An antibody Fv against a PadR-family regulator

A lysine on one of the target's helices, with a long hydrocarbon stem and a charged tip, lay against three side chains of the starting antibody. The target was the transcription regulator PadR N-terminal domain-containing protein of Formimonas warabiya. All structures and binding outcomes here were computed, and none came from an assay.

Target sequence: MKQSKCACEGAYLDKFIRPSILLELYDQELNGLQLLKHVNQGTMSRYGKLDPTGFYRMLKNMEETGYISSHWKITQKEKPVKVYSITNKGTACLKTWEHTLGQYIKDIGELLAHIIEKTK

Starting Fv: VH: QVQLQQSGAELAKPGASVNLSCKASGYTDTVHYDHWVKQRPGQGLEWIGYILPDTGVTSYNQQFKDKATLTADKSSSTAYMQLSRLTYEDSSVYYCARQDYYPLKKYNGMDVWGTGTTVTVSS VL: DVLMTQIPLSLPVSLGDQASISCRSSQNELFEIFSKVLEWYLQKPGQSPKLLIYKLSNRFSGVPDRFSGSGSGTDFTLKISRVEAEDLGVYYCFQKFFNEYTFGSGTKLEIK

A model of the two together, with the target as the first chain:
């Protein structure tokens, strides 16, 4: 995964991974590999892709704090896979992110407008 | 099946405050928004705001930002709205409505409504 | 801020008529998702409002298939293919725009 070399190219804009995980799990249950793939194909992926080690550490933390849960699912080939689901706490967190992002978009829009105005 | 029970009619003087409540019965373990809606006699519906009881997050219609304060007590499944500095234009029916969010299901809108609380402001 | 205008304000009909109710948002839609989550509500005389349509065109549970919702951008329509007596009342559109919601002005469906 290649990070931006400086902040002005979008370094440090990769902080929305946690709400992206909750979003992917809102309408489906996914194993860790599927979830990593979906998050890395999402809208925020332009600012960097997650490595697997950091991603699974984040999933462990989110499960320990109650935002997601997991269970083992036996497939046709009898190899169990660990499947993740969003919890009620995770759903409330996702809806709170919706509120927060709604305000953030307005704030970022004002910042952009001020830059344009001052540099015209 | 969830039902919303609203507190009884309020009679208040100009400048006073009133507190309205909306209690859910038949509760399921769901994440939801509690919405509040105003309707003046013979008039249309006005959205006041919502609260997410799980986290306390609120959003308000700008016209009601300094008029209404929304709170919730998750343990009693009750949402509250305080109306402050009442004027004659605050005389209305006030509805609460619930918007549930179910993981793995489609969004359904405000599918459960209370029967309304009438507030009358007179001297 | 956001204004939702409904046309007509009053719609007199005979039972069995087709009815069409329009709703227009004053917002210049920057994000199409808010058009796709438009809702419709019916308030019968003396009753609380009830949900008819969610996500622009999906009928809520128990709503007859004579009701249909459509629209895009800032223009939305609710159609009733054959009006029945139980359909009389005031219809409201309801739009989400970020963290705020707005009801339309209302359309009263009544007998001629």
């Amino acid at each position: 995964m290649k990070q931006s070399k400086c902040a002005c190219e979008g370094a440090y804009l990769d902080k929305f991974i946690r709400p992206s995980i909750l979003l992917e799990l809102y309408d489906q249950e996914l194993n860790g590999l599927q979830l990593l793939k979906h998050v890395n194909q999402g809208t925020m992926s332009r600012y960097g892709k997650l490595d697997p080690t950091g991603f699974y550490r984040m999933l462990k933390n989110m499960e320990e704090t109650g935002y997601i849960s997991s269970h083992w699912k036996i497939t046709q080939k009898e190899k169990p896979v660990k499947v993740y689901s969003i919890t009620n706490k995770g759903t409330a967190c996702l809806k709170t992110w919706e509120h927060t992002l709604g305000q953030y978009i307005k704030d970022i829009g004002e910042l952009l407008a001020h830059i344009i105005e001052k540099t015209k | 099946q969830v039902q919303l029970q609203q507190s009884g009619a309020e009679l208040a003087k100009p400048g006073a405050s009133v507190n309205l409540s909306c209690k859910a019965s038949g509760y399921t373990d769901t994440v939801h928004y509690d919405h509040w809606v105003k309707q003046r006699p013979g008039q249309g519906l006005e959205w006041i705001g919502y609260i997410l009881p799980d986290t306390g997050v609120t959003s308000y219609n700008q016209q009601f930002k300094d008029k209404a304060t929304l709170t919730a007590d998750k343990s009693s499944s009750t949402a509250y709205m305080q109306l402050s500095r009442l004027t004659y234009e605050d005389s209305s029916v006030y509805y609460c409505a619930r918007q549930d969010y179910y993981p793995l299901k489609k969004y359904n809108g405000m599918d459960v409504w209370g029967t309304g609380t009438t507030v009358t402001v007179s001297s | 801020d956001v204004l939702m205008t409904q046309i007509p304000l009053s719609l007199p009909v005979s039972l069995g008529d087709q009815a069409s109710i329009s709703c227009r948002s004053s917002q210049n839609e920057l994000f199409e998702i808010f058009s796709k989550v438009l809702e419709w509500y019916l308030q019968k005389p003396g009753q609380s409002p009830k949900l008819l349509i969610y996500k622009l065109s999906n009928r809520f549970s128990g709503v007859p298939d004579r009701f249909s919702g459509s629209g895009s951008g800032t223009d939305f329509t609710l159609k009733i293919s054959r009006v029945e007596a139980e359909d009389l009342g005031v219809y409201y559109c309801f739009q989400k725009f970020f963290n705020e919601y707005t009801f339309g002005s209302g359309t009263k469906l009544e007998i001629k």

Numbering is sequential along each chain, and antibody residues are marked heavy-chain or light-chain.

The first trial combined heavy-chain Y101V and Y107E. Tyr101 lay against that lysine, target Lys95, while Tyr107 had no lasting contact. The variant was predicted to outperform the starting design and became the incumbent. Val101 touched target Tyr26 as well as Lys95, and Glu107 remained free, but their contributions could not be separated.

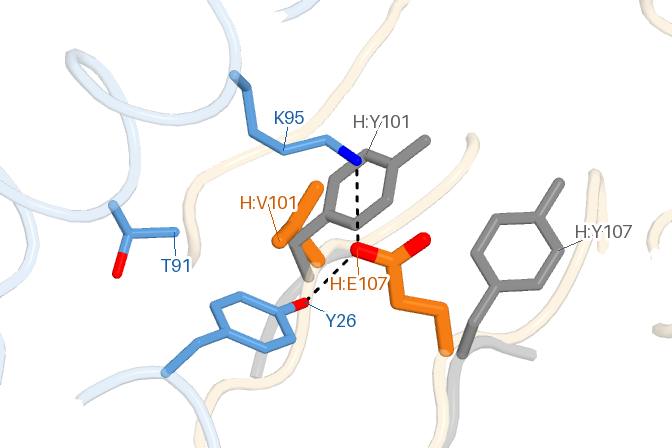
Heavy-chain Y101V and Y107E with target Tyr26, Thr91 and Lys95, old side chains in gray, new in orange and target residues in blue. Here and below, any dashes link polar atoms that lie close in one sampled model; only those that persist from model to model count as bonds in the text.

Light-chain K96R and N99S replaced a lysine paired with target Glu98 and an asparagine hydrogen-bonded to the backbone of target His99. Their effect was to reduce predicted binding. Arginine kept the salt bridge, and serine bonded to His99 without packing against it, so the shorter side chain may have fitted less closely.

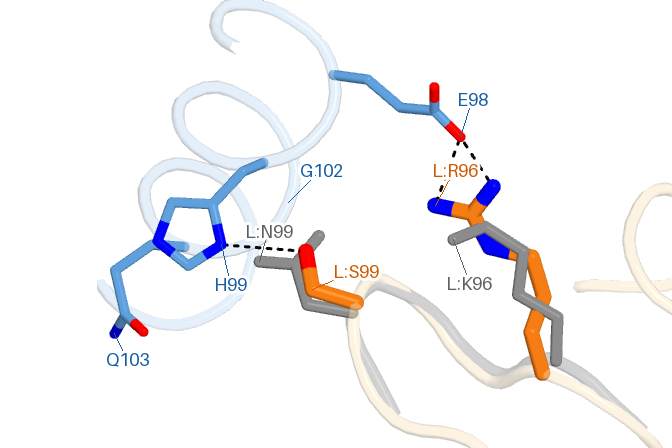
Light-chain K96R and N99S with target Glu98 and His99.

Heavy-chain T55V and S59Q altered a threonine that touched target Ala92 and bonded to Thr96, and a serine that grazed target His99. On this prediction, the pair made binding weaker. Glutamine gained a hydrogen bond to His99, but valine, lacking a hydroxyl, lost the one to Thr96. That loss, with several others nearby, may have outweighed the gains.

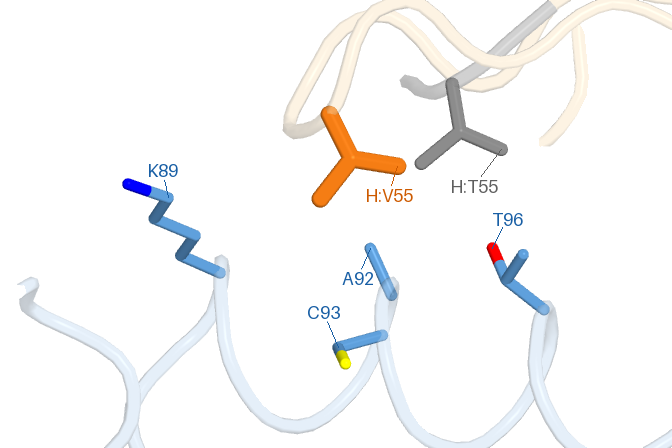
Heavy-chain T55V with target Lys89, Ala92 and Thr96.

Heavy-chain Y102E and P103L replaced a tyrosine brushing target Tyr26 and a proline resting on target Ile86. The modelled interaction was disfavoured. Neither new residue held a contact, perhaps because the loop needed proline's rigidity.

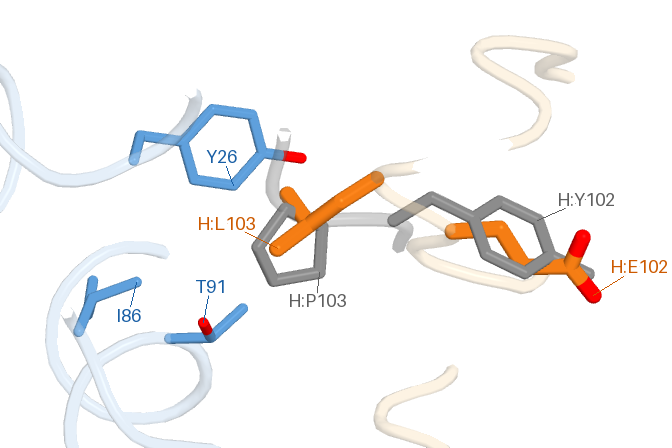
Heavy-chain Y102E and P103L with target Tyr26 and Ile86.

Heavy-chain P103M changed only the proline on target Ile86. Predicted affinity moved downward. Methionine reached both Ile86 and Thr87 of the target, which suggested that proline's constraint on the backbone mattered more than added contact.

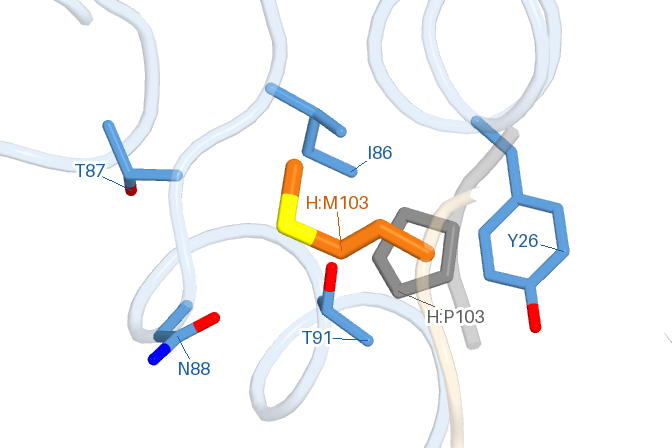
Heavy-chain P103M with target Ile86 and Thr87.

The next trial joined heavy-chain V101Y, at the valine touching target Tyr26 and Lys95, with light-chain K96E, at the lysine bridging to target Glu98. The binder's computed hold loosened. Tyrosine touched only Lys95, and the new glutamate sat close to Glu98. Exchanging attraction for repulsion was the likely cause, though it was not tested alone.

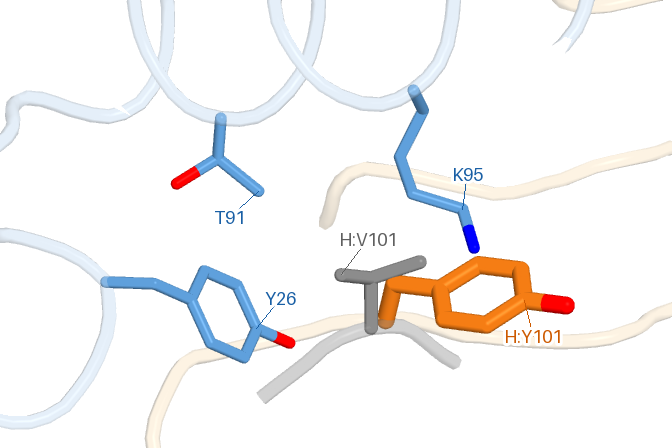
Heavy-chain V101Y with target Tyr26, Thr91 and Lys95.

Heavy-chain D54N and L104R changed residues lying against target Ala92 and Asp27, respectively. The variant was predicted to perform on par with the incumbent and was not kept. Asparagine still met Ala92, while arginine added a salt bridge to target Glu29 and a backbone hydrogen bond to Tyr26. The cost of stripping water from the charges may have cancelled the benefit.

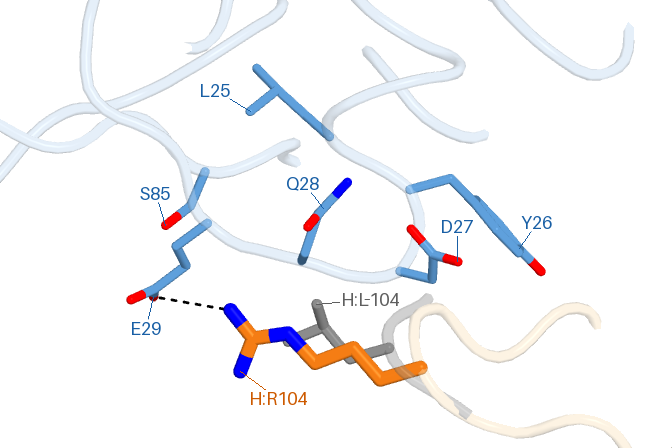
Heavy-chain L104R with target Tyr26, Asp27 and Glu29.

Heavy-chain V31L enlarged a valine nestled among target Asn88, Thr91 and Ala92. This single substitution sharply reduced predicted binding. Leucine lost Ala92, and heavy-chain Asp29, Leu52 and Asp54 lost contacts too. The space apparently suited a compact side chain, with a longer one displacing its neighbours.

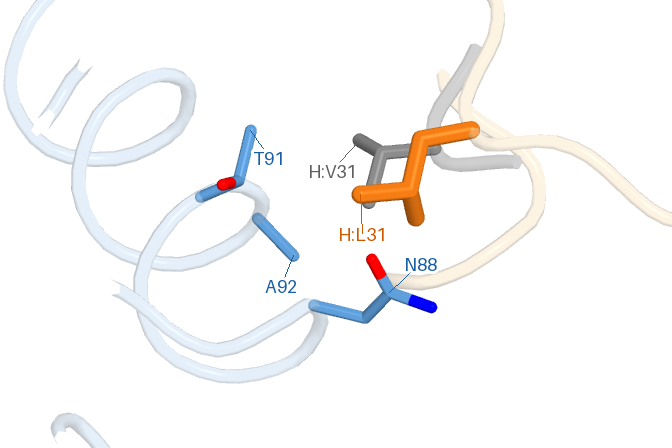
Heavy-chain V31L with target Asn88, Thr91 and Ala92.

Heavy-chain Y33W and Y50N replaced one tyrosine lying on target Lys95 and another hydrogen-bonded to target His99. Computed binding was little different, and the incumbent stayed. Tryptophan still covered Lys95. Asparagine made no lasting contact, but heavy-chain Ser59 bonded to His99, possibly compensating.

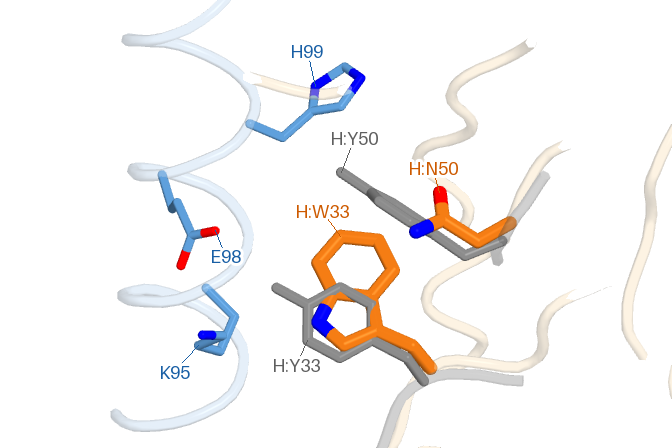
Heavy-chain Y33W and Y50N with target Lys95, Glu98 and His99.

Heavy-chain Y102I and L104F exchanged the tyrosine skimming target Tyr26 and the leucine on target Asp27. The modelled interaction was favoured, and this variant became the incumbent. The isoleucine's backbone bonded to Tyr26, and phenylalanine spanned target Asp27 and Gln28. A better-seated loop, the ring's broader surface, or both could have been responsible.

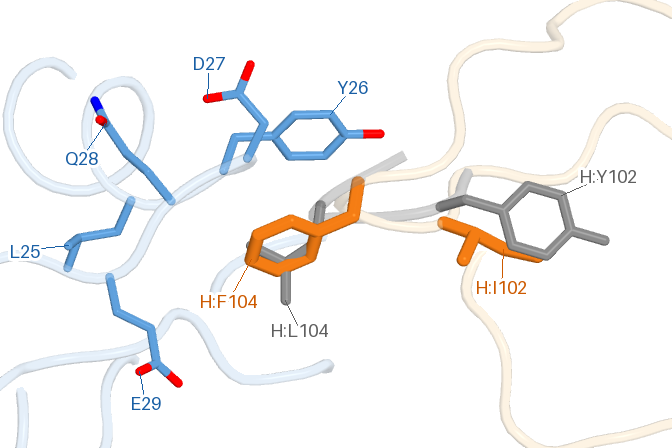
Heavy-chain Y102I and L104F with target Tyr26, Asp27 and Gln28.

Heavy-chain L52K and I102S replaced the leucine against target Lys95 and the isoleucine newly bonded to target Tyr26. With both present, the predicted hold loosened greatly. The antibody could not be placed reliably, so no contacts explained the result, although repulsion between the two lysines was plausible.

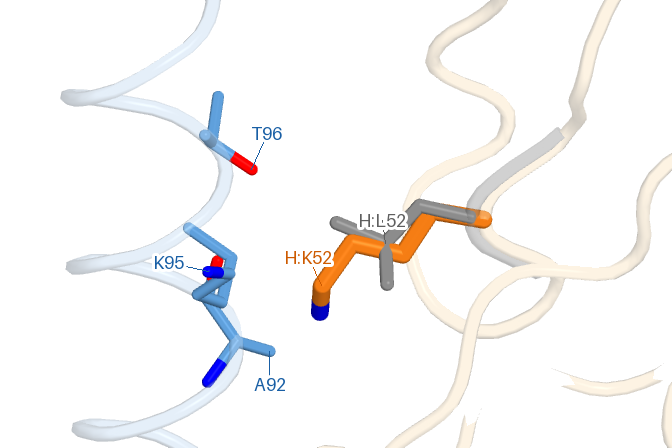
Heavy-chain L52K, overlaid on the earlier design's pose, with target Ala92, Lys95 and Thr96.

Heavy-chain V101Y was then tried alone, at a valine now touching target Tyr26, Thr91 and Lys95. The variant was predicted to perform better than the incumbent and replaced it. Tyrosine touched only Lys95, so the contacts did not explain the gain. The first trial's improvement may have come from heavy-chain Y107E, or the remodelled loop may have changed which residue fitted best.

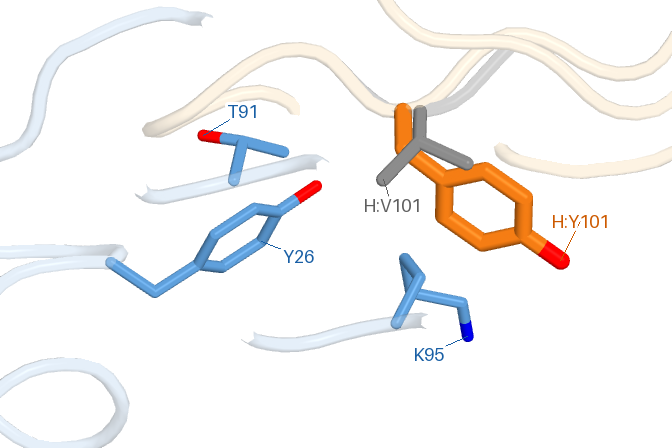
Heavy-chain V101Y with target Tyr26, Thr91 and Lys95.

Heavy-chain Y33T and S59T altered a tyrosine on target Lys95 and a serine with no stable partner. Together they left predicted binding about as it was, and neither was retained. Thr33 still met Lys95 and Thr59 bonded to target His99, while heavy-chain Thr58 lost its backbone bond to that histidine, perhaps an even trade.

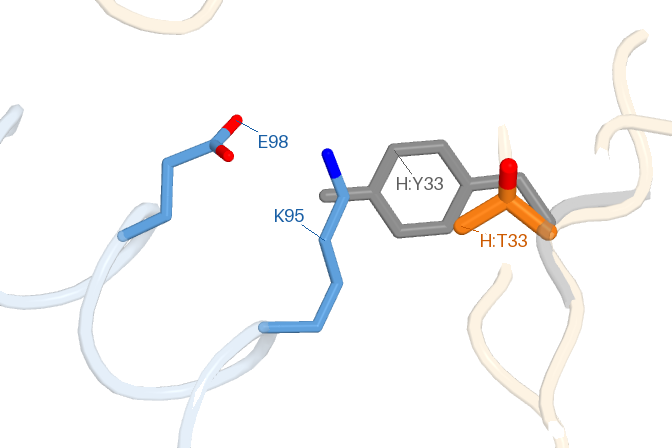
Heavy-chain Y33T with target Lys95 and Glu98.

Heavy-chain L52Y and I102V returned to the leucine on target Lys95 and the isoleucine bonded to target Tyr26. On this prediction, binding became far weaker. No trustworthy bound arrangement emerged. Both variants lacking heavy-chain Leu52 had fared badly, hinting that this position tolerated neither charge nor bulk, but both had also lost Ile102.

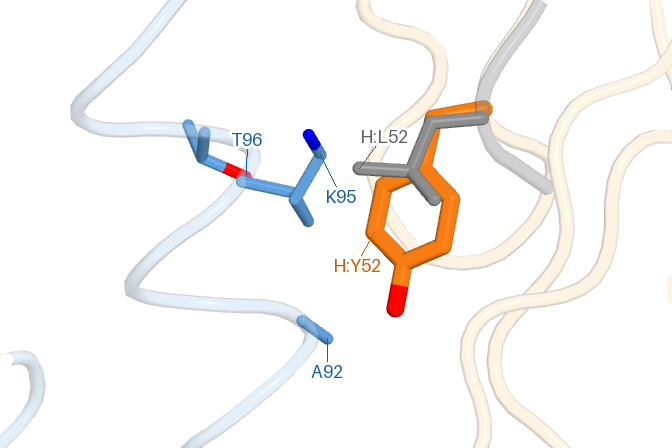
Heavy-chain L52Y with target Ala92, Lys95 and Thr96.

Heavy-chain V31Q and F104R replaced the valine among target Asn88, Thr91 and Ala92 and the phenylalanine over target Asp27 and Gln28. Computed affinity moved steeply downward. Glutamine bonded to the Asn88 backbone but lost Ala92, while arginine gave up Gln28 and a backbone bond to target Tyr26. Since arginine had been tolerated there earlier, crowding at heavy-chain position 31 seemed the likelier cause.

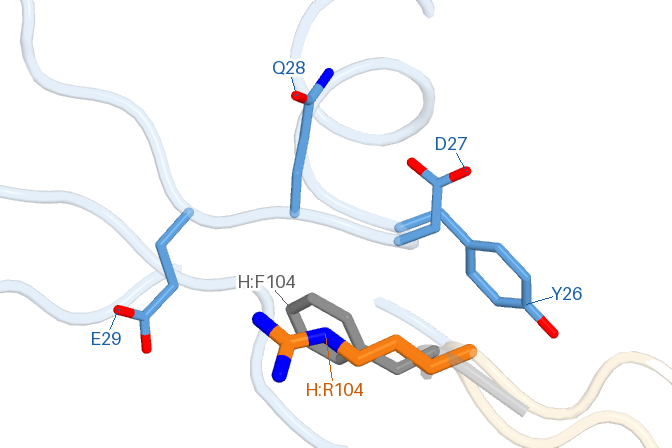
Heavy-chain F104R with target Tyr26, Asp27, Gln28 and Glu29.

The best design was that of the twelfth trial. It carried heavy-chain Y102I, L104F and Y107E, with Tyr101 restored, and was predicted to bind far better than the start.

Final Fv: VH: QVQLQQSGAELAKPGASVNLSCKASGYTDTVHYDHWVKQRPGQGLEWIGYILPDTGVTSYNQQFKDKATLTADKSSSTAYMQLSRLTYEDSSVYYCARQDYIPFKKENGMDVWGTGTTVTVSS VL: DVLMTQIPLSLPVSLGDQASISCRSSQNELFEIFSKVLEWYLQKPGQSPKLLIYKLSNRFSGVPDRFSGSGSGTDFTLKISRVEAEDLGVYYCFQKFFNEYTFGSGTKLEIK

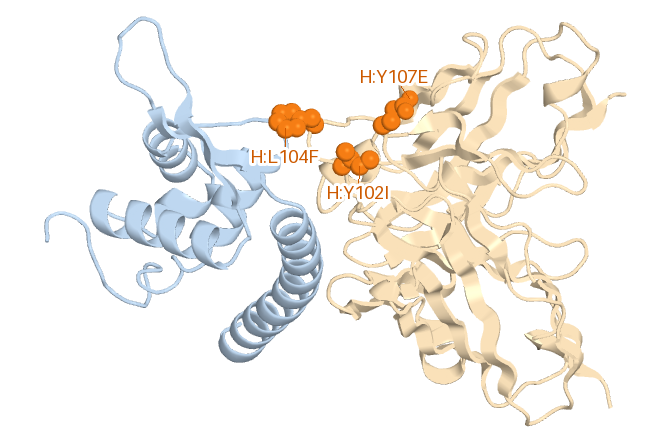
The final complex, with the target pale blue, the binder pale orange and side chains that differ from the start as orange spheres.

Along the target helix, the predictions favoured compact heavy-chain Val31 against target Ala92, and a hydroxyl at heavy-chain position 55 for target Thr96. Target Lys95 was best surrounded by uncharged heavy-chain Leu52, Tyr101 and Tyr33, the last of which tolerated other sizes. Light-chain Lys96 supplied a positive charge for target Glu98, and light-chain Asn99 an amide for the backbone of target His99.

Around target Tyr26, they favoured hydrophobic Ile102, rigid Pro103 and aromatic Phe104 in the heavy-chain loop, anchored by backbone hydrogen bonds. They argued against enlarging heavy-chain Val31 or replacing Pro103 and, less certainly because the substitutions came in pairs, against charge or bulk at heavy-chain position 52 and an acid facing target Glu98. An extra hydrogen bond or salt bridge did not ensure stronger predicted binding.